# Supplementary Note: Sequential Substitutions in a Nanobody Against a Bacterial Sorting-Domain Protein

The target is the secretion system C-terminal sorting domain-containing protein, from Bacteria; the binder is a nanobody, and both chains are numbered sequentially from their first residue.

Target sequence: MEEVFNYEIGAYPNPFNPSTTIRYQIPEDGMVTLMVYDILGREVKTLVNNFKTKGRYEVTFDASNFASGLYIYEITSGSYKASKKMTLIK

Starting binder sequence: QVQLVESGGGLVQAGGSLRLSCAASGSTSIIGSMGWYRQAPGKERELVAAISISGGKTYYADSVKGRFTISRDNAKNTVYLQMNSLKPEDTAVYYCAAQEAGTHFYYWGQGTQVTVSS

In silico complex, binder last:
């Protein structure tokens, strides 16, 4: 991987049990916040809340103590913001 | 294998200034970014300011914008935090942190106390 030109985010596997790897990439150095929410919009977990260099990253979400259902993961970095869904099936 | 040594903390009157320094040593070529975090008693540690090593990009928490400036001296692997117009709310232990580039791993200093009296 020599260059990163765009923001991307995805969770693999999805659906998952009880852990998934969230892969993301940022094309610019900057502050990164990666949050997991439940369907009621409650914050469940902060996975990333740090300044990061441009590149591709992975972080594990371990949902061993959470109920089966739909979860939303959301990345914010600079002006970029994206939300995607992932499904925990225990 | 990165060591971070902070200096420059202390006691200062409200409205005053301090300059923190953080010298990195060891395997410094792996560092992608450096920054300052702070933690007040009973509070979560928060990112105050950060700077990328290659790009000079900076970040500031809203609570310090316009008052604090992060800078670096690449030749010495040192970052600085100039803290102006200090408020009692800035009282905390300030930690230097260095990101291993492309990873979630951070190296941390031992912290330096900043106390701002009214």

All structures and outcomes described here were computed by a structure prediction model, and none has been tested in the laboratory.

## Trial 1: A101N

In CDR3 of the binder, Ala101 was replaced by asparagine. Predicted affinity was essentially unchanged, so the starting design remained the best design so far. Ala101 had made only slight contact with the target's Thr53, whereas Asn101 formed a hydrogen bond with it. One added polar contact at this spot, it seems, was not worth much to the model.

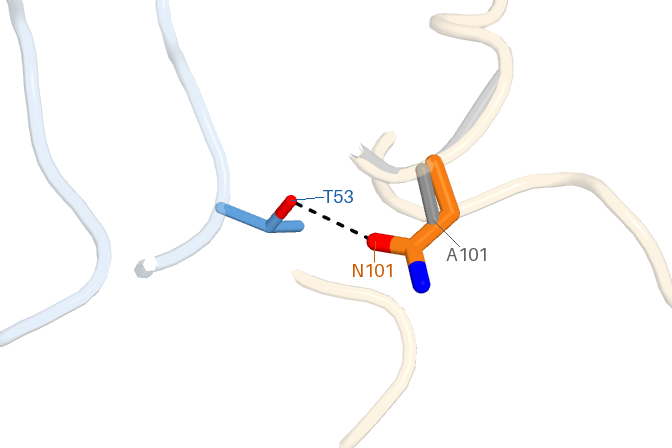
Close-up of A101N beside target residue Thr53, with the old side chain in gray, the new one in orange and the target in blue. Throughout, dashed lines are the polar contacts of just the one model drawn; the text follows the consensus of the predictions, so the two can differ.

## Trial 2: Q99E

This substitution exchanged Gln99, also in the binder's CDR3, for glutamate. Predicted affinity rose, and Q99E was carried forward. Gln99 had packed against the target's Lys52 and hydrogen-bonded to Tyr57 and to the backbone of Thr53. Glu99 gave up the Tyr57 bond but gained a salt bridge with Lys52 and a second hydrogen bond to Thr53. The binder's His104 lost its hydrogen bond to Lys52. The likely benefit is charge: a negative side chain suits a target lysine better than a neutral one.

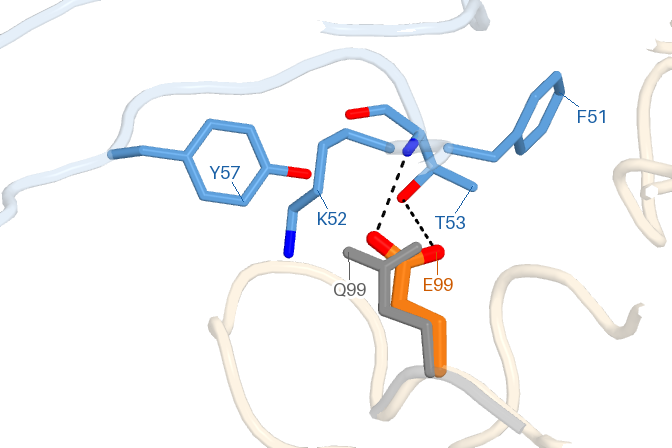
Close-up of Q99E with target residues Phe51, Lys52, Thr53 and Tyr57.

## Trial 3: A50S

Ala50, in the binder's CDR2, became serine. The modelled interface deteriorated, and the substitution was dropped. Ala50 had rested against the target's Phe51; the model could not place Ser50 with confidence, so its new contacts cannot be read. A plausible reason is polarity, since a hydroxyl group is a poorer neighbor for an aromatic ring than alanine's methyl group.

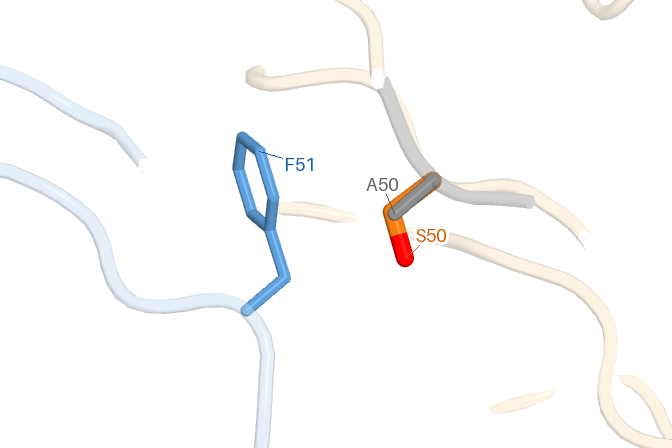
Close-up of A50S next to target residue Phe51.

## Trial 4: Y59K + Y106V

Two binder tyrosines were replaced together, Tyr59 in CDR2 by lysine and Tyr106 in CDR3 by valine. Predicted affinity fell sharply, and the best design so far was kept. Tyr59 had packed on the target's Met31 and Phe51, while Tyr106 had packed on Asn50 and hydrogen-bonded to the backbone of Phe51. Neither replacement was positioned reliably. Lysine brings charge to a hydrophobic patch and valine cannot form a side-chain hydrogen bond, so either change may have contributed; the trial does not separate them.

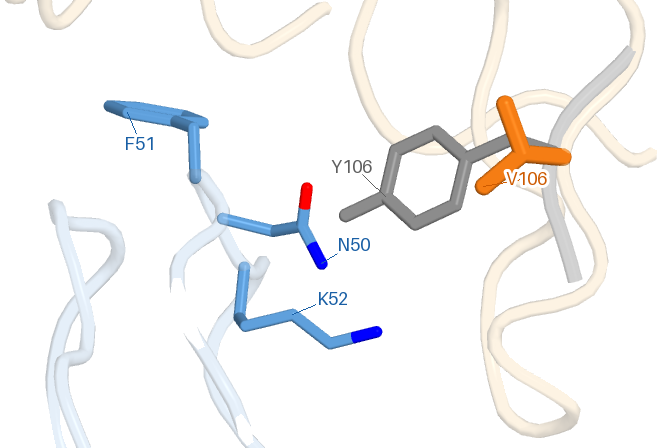
Close-up of Y106V, laid onto the earlier design's pose, with target residues Asn50, Phe51 and Lys52.

## Trial 5: G102K + H104R

Here two CDR3 positions of the binder received basic residues: Gly102 became lysine and His104 became arginine. Predicted affinity decreased by a large margin, and neither change was retained. Gly102 had lain close to the target's Thr53, Arg56 and Tyr57 with little real contact. His104 had done more, packing on Tyr24, Val48 and Tyr57 and hydrogen-bonding to the backbone of Glu58. No trustworthy placement emerged for the new side chains. Added positive charge near the target's Arg56 and Lys52 is a reasonable suspect, though the two effects cannot be told apart.

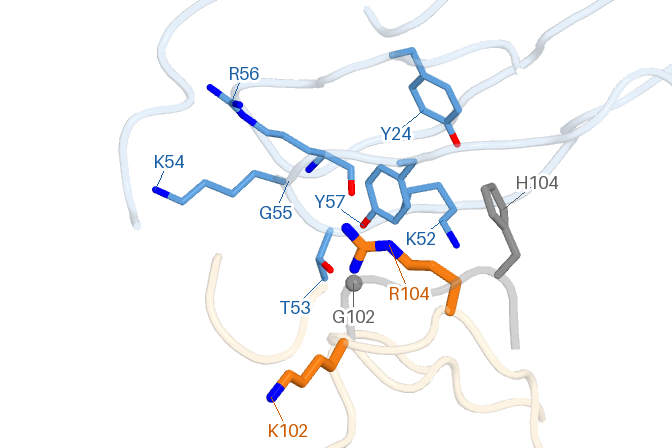
Close-up of G102K and H104R, laid onto the earlier design's pose, with target residues including Tyr24, Lys52, Arg56 and Tyr57.

## Trial 6: G55T

Gly55, in the binder's CDR2, was changed to threonine. The modelled interface improved, making this the best design so far. Glycine had offered the target's Asp29 no more than a glancing contact; Thr55 hydrogen-bonded to it. The neighboring Lys57 of the binder also gained a hydrogen bond to the backbone of Asp29. The gain probably reflects a small polar side chain meeting an acidic residue that glycine had left unanswered.

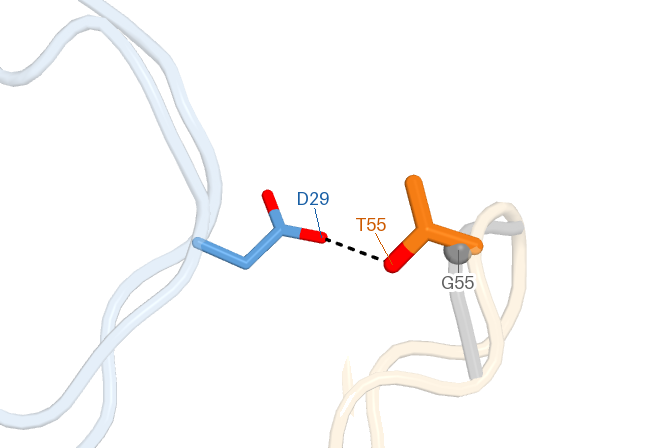
Close-up of G55T with target residue Asp29.

## Trial 7: S33F + E99W

Both substitutions introduced large aromatic residues into the binder, phenylalanine for Ser33 in CDR1 and tryptophan for Glu99 in CDR3. Predicted affinity dropped steeply, and the pair was set aside. Ser33 had packed on the target's Phe51, and Glu99 had held its salt bridge with Lys52 along with hydrogen bonds to Thr53. The model settled on no clear position for either aromatic side chain. Tryptophan cannot replace the lost negative charge, and phenylalanine is much bulkier than serine, but the share owed to each is unknown.

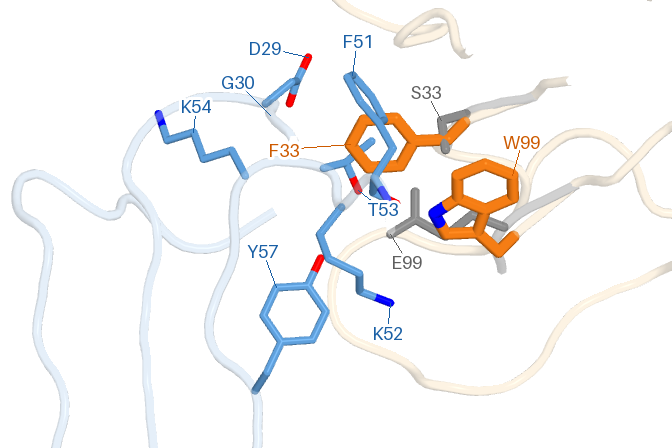
Close-up of S33F and E99W, laid onto the earlier design's pose, with target residues including Phe51, Lys52, Thr53 and Tyr57.

## Trial 8: H104F

His104 in the binder's CDR3 was replaced, on its own, by phenylalanine. Predicted affinity fell sharply, and histidine stayed. His104 had packed on the target's Tyr24, Val48 and Tyr57 while hydrogen-bonding to the backbone of Glu58. Phe104 had no well-defined placement. Phenylalanine is aromatic too but cannot form that side-chain hydrogen bond, which suggests that ring packing alone is not enough here.

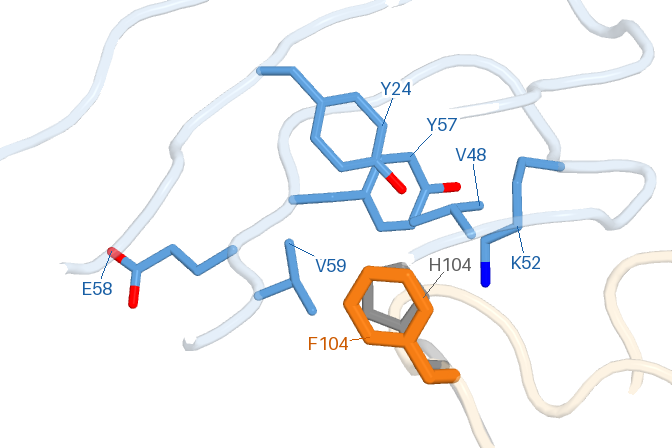
Close-up of H104F with target residues including Tyr24, Val48, Tyr57 and Glu58.

## Trial 9: G102N + Y106K

In CDR3 of the binder, Gly102 became asparagine and Tyr106 became lysine. Predicted affinity increased, and both substitutions were carried forward. Asn102 formed a hydrogen bond to the backbone of the target's Arg56, where glycine had made only light contact. Lys106 kept little more than a brush with Asn50, losing tyrosine's packing and its hydrogen bond to the backbone of Phe51. Elsewhere, His104 regained its hydrogen bond to Lys52, while Lys57 lost a salt bridge with Glu28 and Glu99 lost its hydrogen bonds to Thr53. The new polar contact from Asn102 may account for the gain, but the pair was never split.

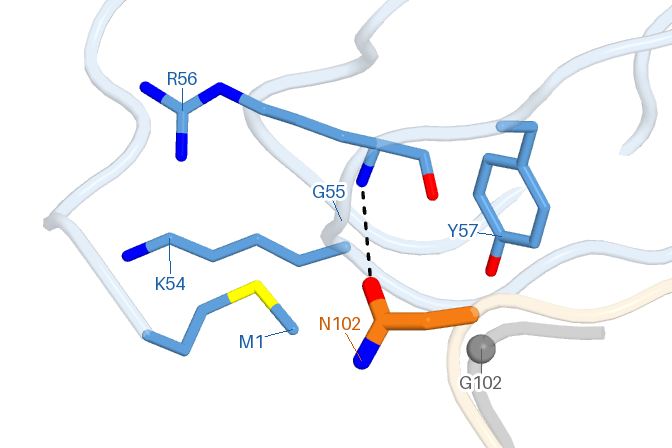
Close-up of G102N with target residues including Lys54, Gly55, Arg56 and Tyr57.

## Trial 10: Y59R

Arginine took the place of Tyr59 in the binder's CDR2. The modelled interface deteriorated badly, and the best design so far was unchanged. Tyr59 had packed on the target's Met31 and Phe51; the model found no convincing position for Arg59. With no second substitution to share the blame, the result points to a poor match between a charged, non-aromatic side chain and this hydrophobic surface.

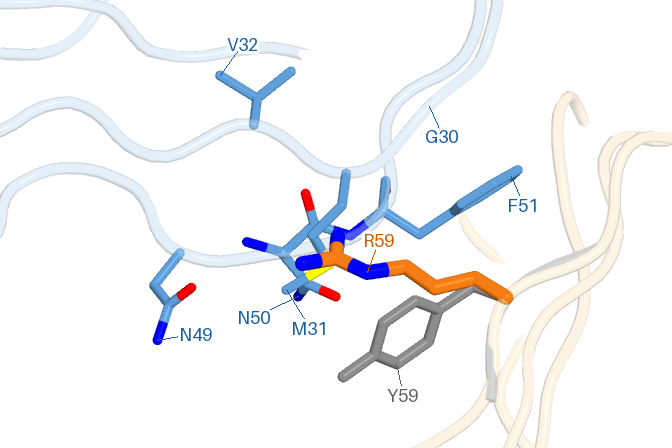
Close-up of Y59R, laid onto the earlier design's pose, with target residues including Met31, Asn50 and Phe51.

## Trial 11: K57S + F105T

Lys57 in the binder's CDR2 was changed to serine and Phe105 in CDR3 to threonine. Predicted affinity fell by a wide margin, and neither was kept. Lys57 had packed on the target's Asp29 and hydrogen-bonded to its backbone, whereas Phe105 had no lasting contact with the target. The contacts of both replacements remained unresolved. Serine is shorter and lacks lysine's positive charge, which may matter beside an acidic residue; what F105T contributed cannot be read from target contacts.

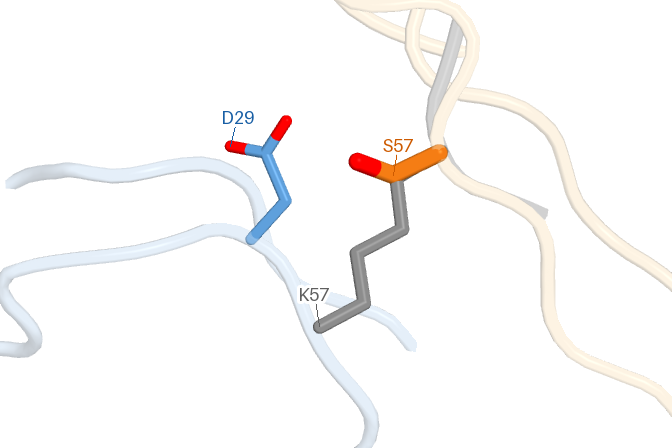
Close-up of K57S with target residue Asp29.

## Trial 12: S54A + A101R

Ser54 in the binder's CDR2 became alanine, and Ala101 in CDR3 became arginine. Predicted affinity rose, and the pair joined the best design so far. Ser54 had made no steady contact with the target, and neither did Ala54. Ala101 had only grazed Thr53, and Arg101 held no lasting contact either. The contacts therefore do not explain the improvement, nor do they show which substitution produced it.

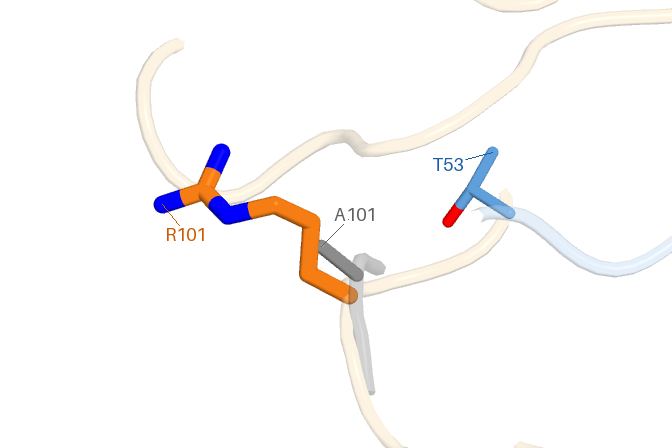
Close-up of A101R near target residue Thr53.

## Trial 13: Y59L + N102R

This trial placed leucine at Tyr59 in the binder's CDR2 and arginine at Asn102 in CDR3. Predicted affinity decreased greatly, and the earlier residues were kept. Leu59 still packed on the target's Met31 and Phe51. Arg102, however, lost asparagine's hydrogen bond to the backbone of Arg56 and only skimmed Glu2, Arg56 and Tyr57, while the binder's Lys106 gained a hydrogen bond to Asn50. Placing one arginine near another may have been unfavorable, although the loss of tyrosine's aromatic ring could also have counted.

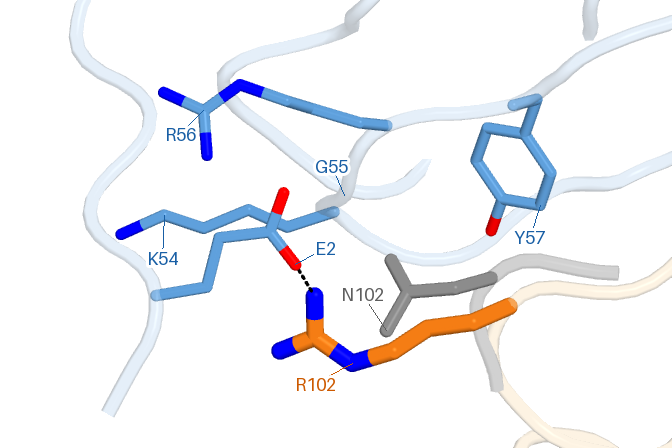
Close-up of N102R with target residues including Glu2, Arg56 and Tyr57.

## Trial 14: A50G + N102G

Glycine was introduced at two binder positions, replacing Ala50 in CDR2 and Asn102 in CDR3. The modelled interface deteriorated severely, and both changes were rejected. Gly50 no longer had steady contact with the target, where Ala50 had packed on Phe51. Gly102 lost the hydrogen bond to the backbone of Arg56 and merely approached Arg56 and Tyr57. Glycine has no side chain with which to make either contact, so both losses are plausible causes.

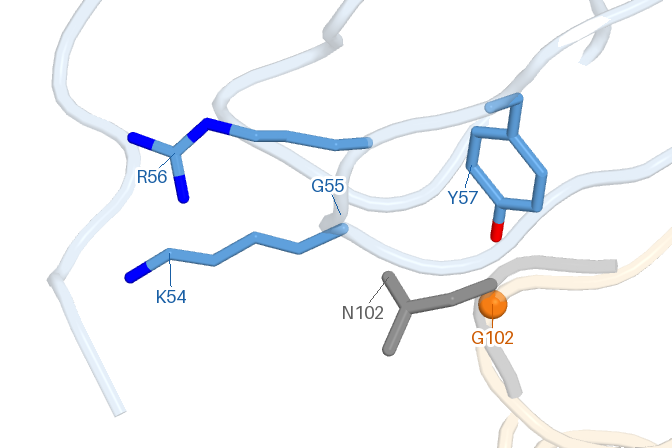
Close-up of N102G with target residues Lys54, Gly55, Arg56 and Tyr57.

## Trial 15: S52Y + T103Y

Tyrosine replaced both Ser52 in the binder's CDR2 and Thr103 in its CDR3. Predicted affinity plunged, and the best design so far stood. Ser52 had hydrogen-bonded to the target's Asp29 and packed on Asp29 and Phe51; Thr103 had used its backbone to hydrogen-bond to Lys52. Neither tyrosine could be located with confidence. Both are much larger than the residues they replaced, so crowding is a fair inference, with no way to assign it to one site.

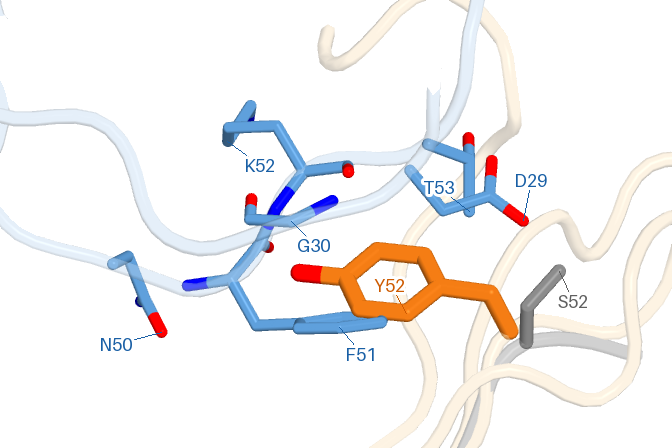
Close-up of S52Y, laid onto the earlier design's pose, with target residues including Asp29, Phe51 and Lys52.

## Trial 16: S33R + N102Y

Ser33 in the binder's CDR1 became arginine, and Asn102 in CDR3 became tyrosine. Predicted affinity fell sharply, and neither substitution was adopted. Ser33 had packed on the target's Phe51, and Asn102 had hydrogen-bonded to the backbone of Arg56. The replacements had no dependable pose. Both new side chains are far larger than the old ones, which may not suit these positions, but their effects remain entangled.

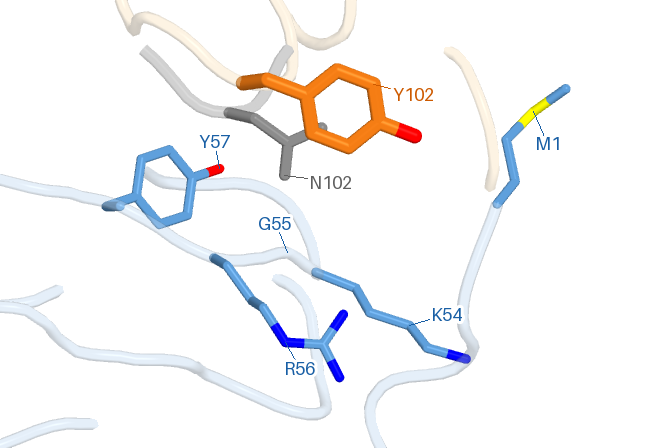
Close-up of N102Y, laid onto the earlier design's pose, with target residues including Lys54, Arg56 and Tyr57.

## Final design

The best design overall was the one reached in trial 12. It combined S54A, G55T, Q99E, A101R, G102N and Y106K, and its predicted affinity was far higher than that of the starting design.

Final binder sequence: QVQLVESGGGLVQAGGSLRLSCAASGSTSIIGSMGWYRQAPGKERELVAAISIATGKTYYADSVKGRFTISRDNAKNTVYLQMNSLKPEDTAVYYCAAEERNTHFKYWGQGTQVTVSS

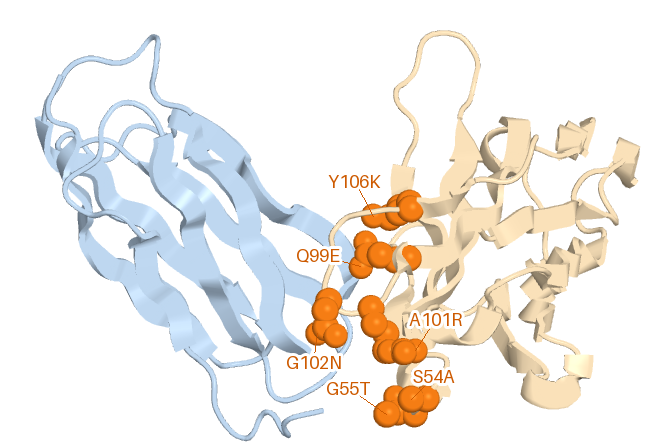
The whole final complex, with the target in pale blue, the binder in pale orange and the side chains that differ from the start shown as orange spheres.

## What this target wants from a binder

The predictions favor a binder that covers the target's Met31 and Phe51 while answering the polar and charged residues around them. Tyrosine at binder position 59 is the clearest requirement: arginine failed there alone, and lysine and leucine failed in pairs. Position 50 favors alanine, with serine worse alone and glycine far worse in company. Small serines at 33 and 52 are also favored, though the larger residues tried there were always paired with another change.

At the target's Asp29, threonine at 55 helped on its own, and lysine at 57 appears useful, subject to the doubt left by its paired trial. Near Lys52, glutamate at 99 is favored over glutamine. Histidine at 104 seems to be needed for both packing and hydrogen bonding, since phenylalanine alone was far worse.

Position 102 appears to favor asparagine, which can reach the backbone of Arg56; lysine, arginine, glycine and tyrosine all appeared in failed pairs. Lysine at 106, alanine at 54 and arginine at 101 came with predicted gains, but their individual value is unproven. The predictions advise against placing charge on the Met31 and Phe51 patch, and suggest caution with bulky residues at the small CDR positions and with extra positive charge beside Arg56.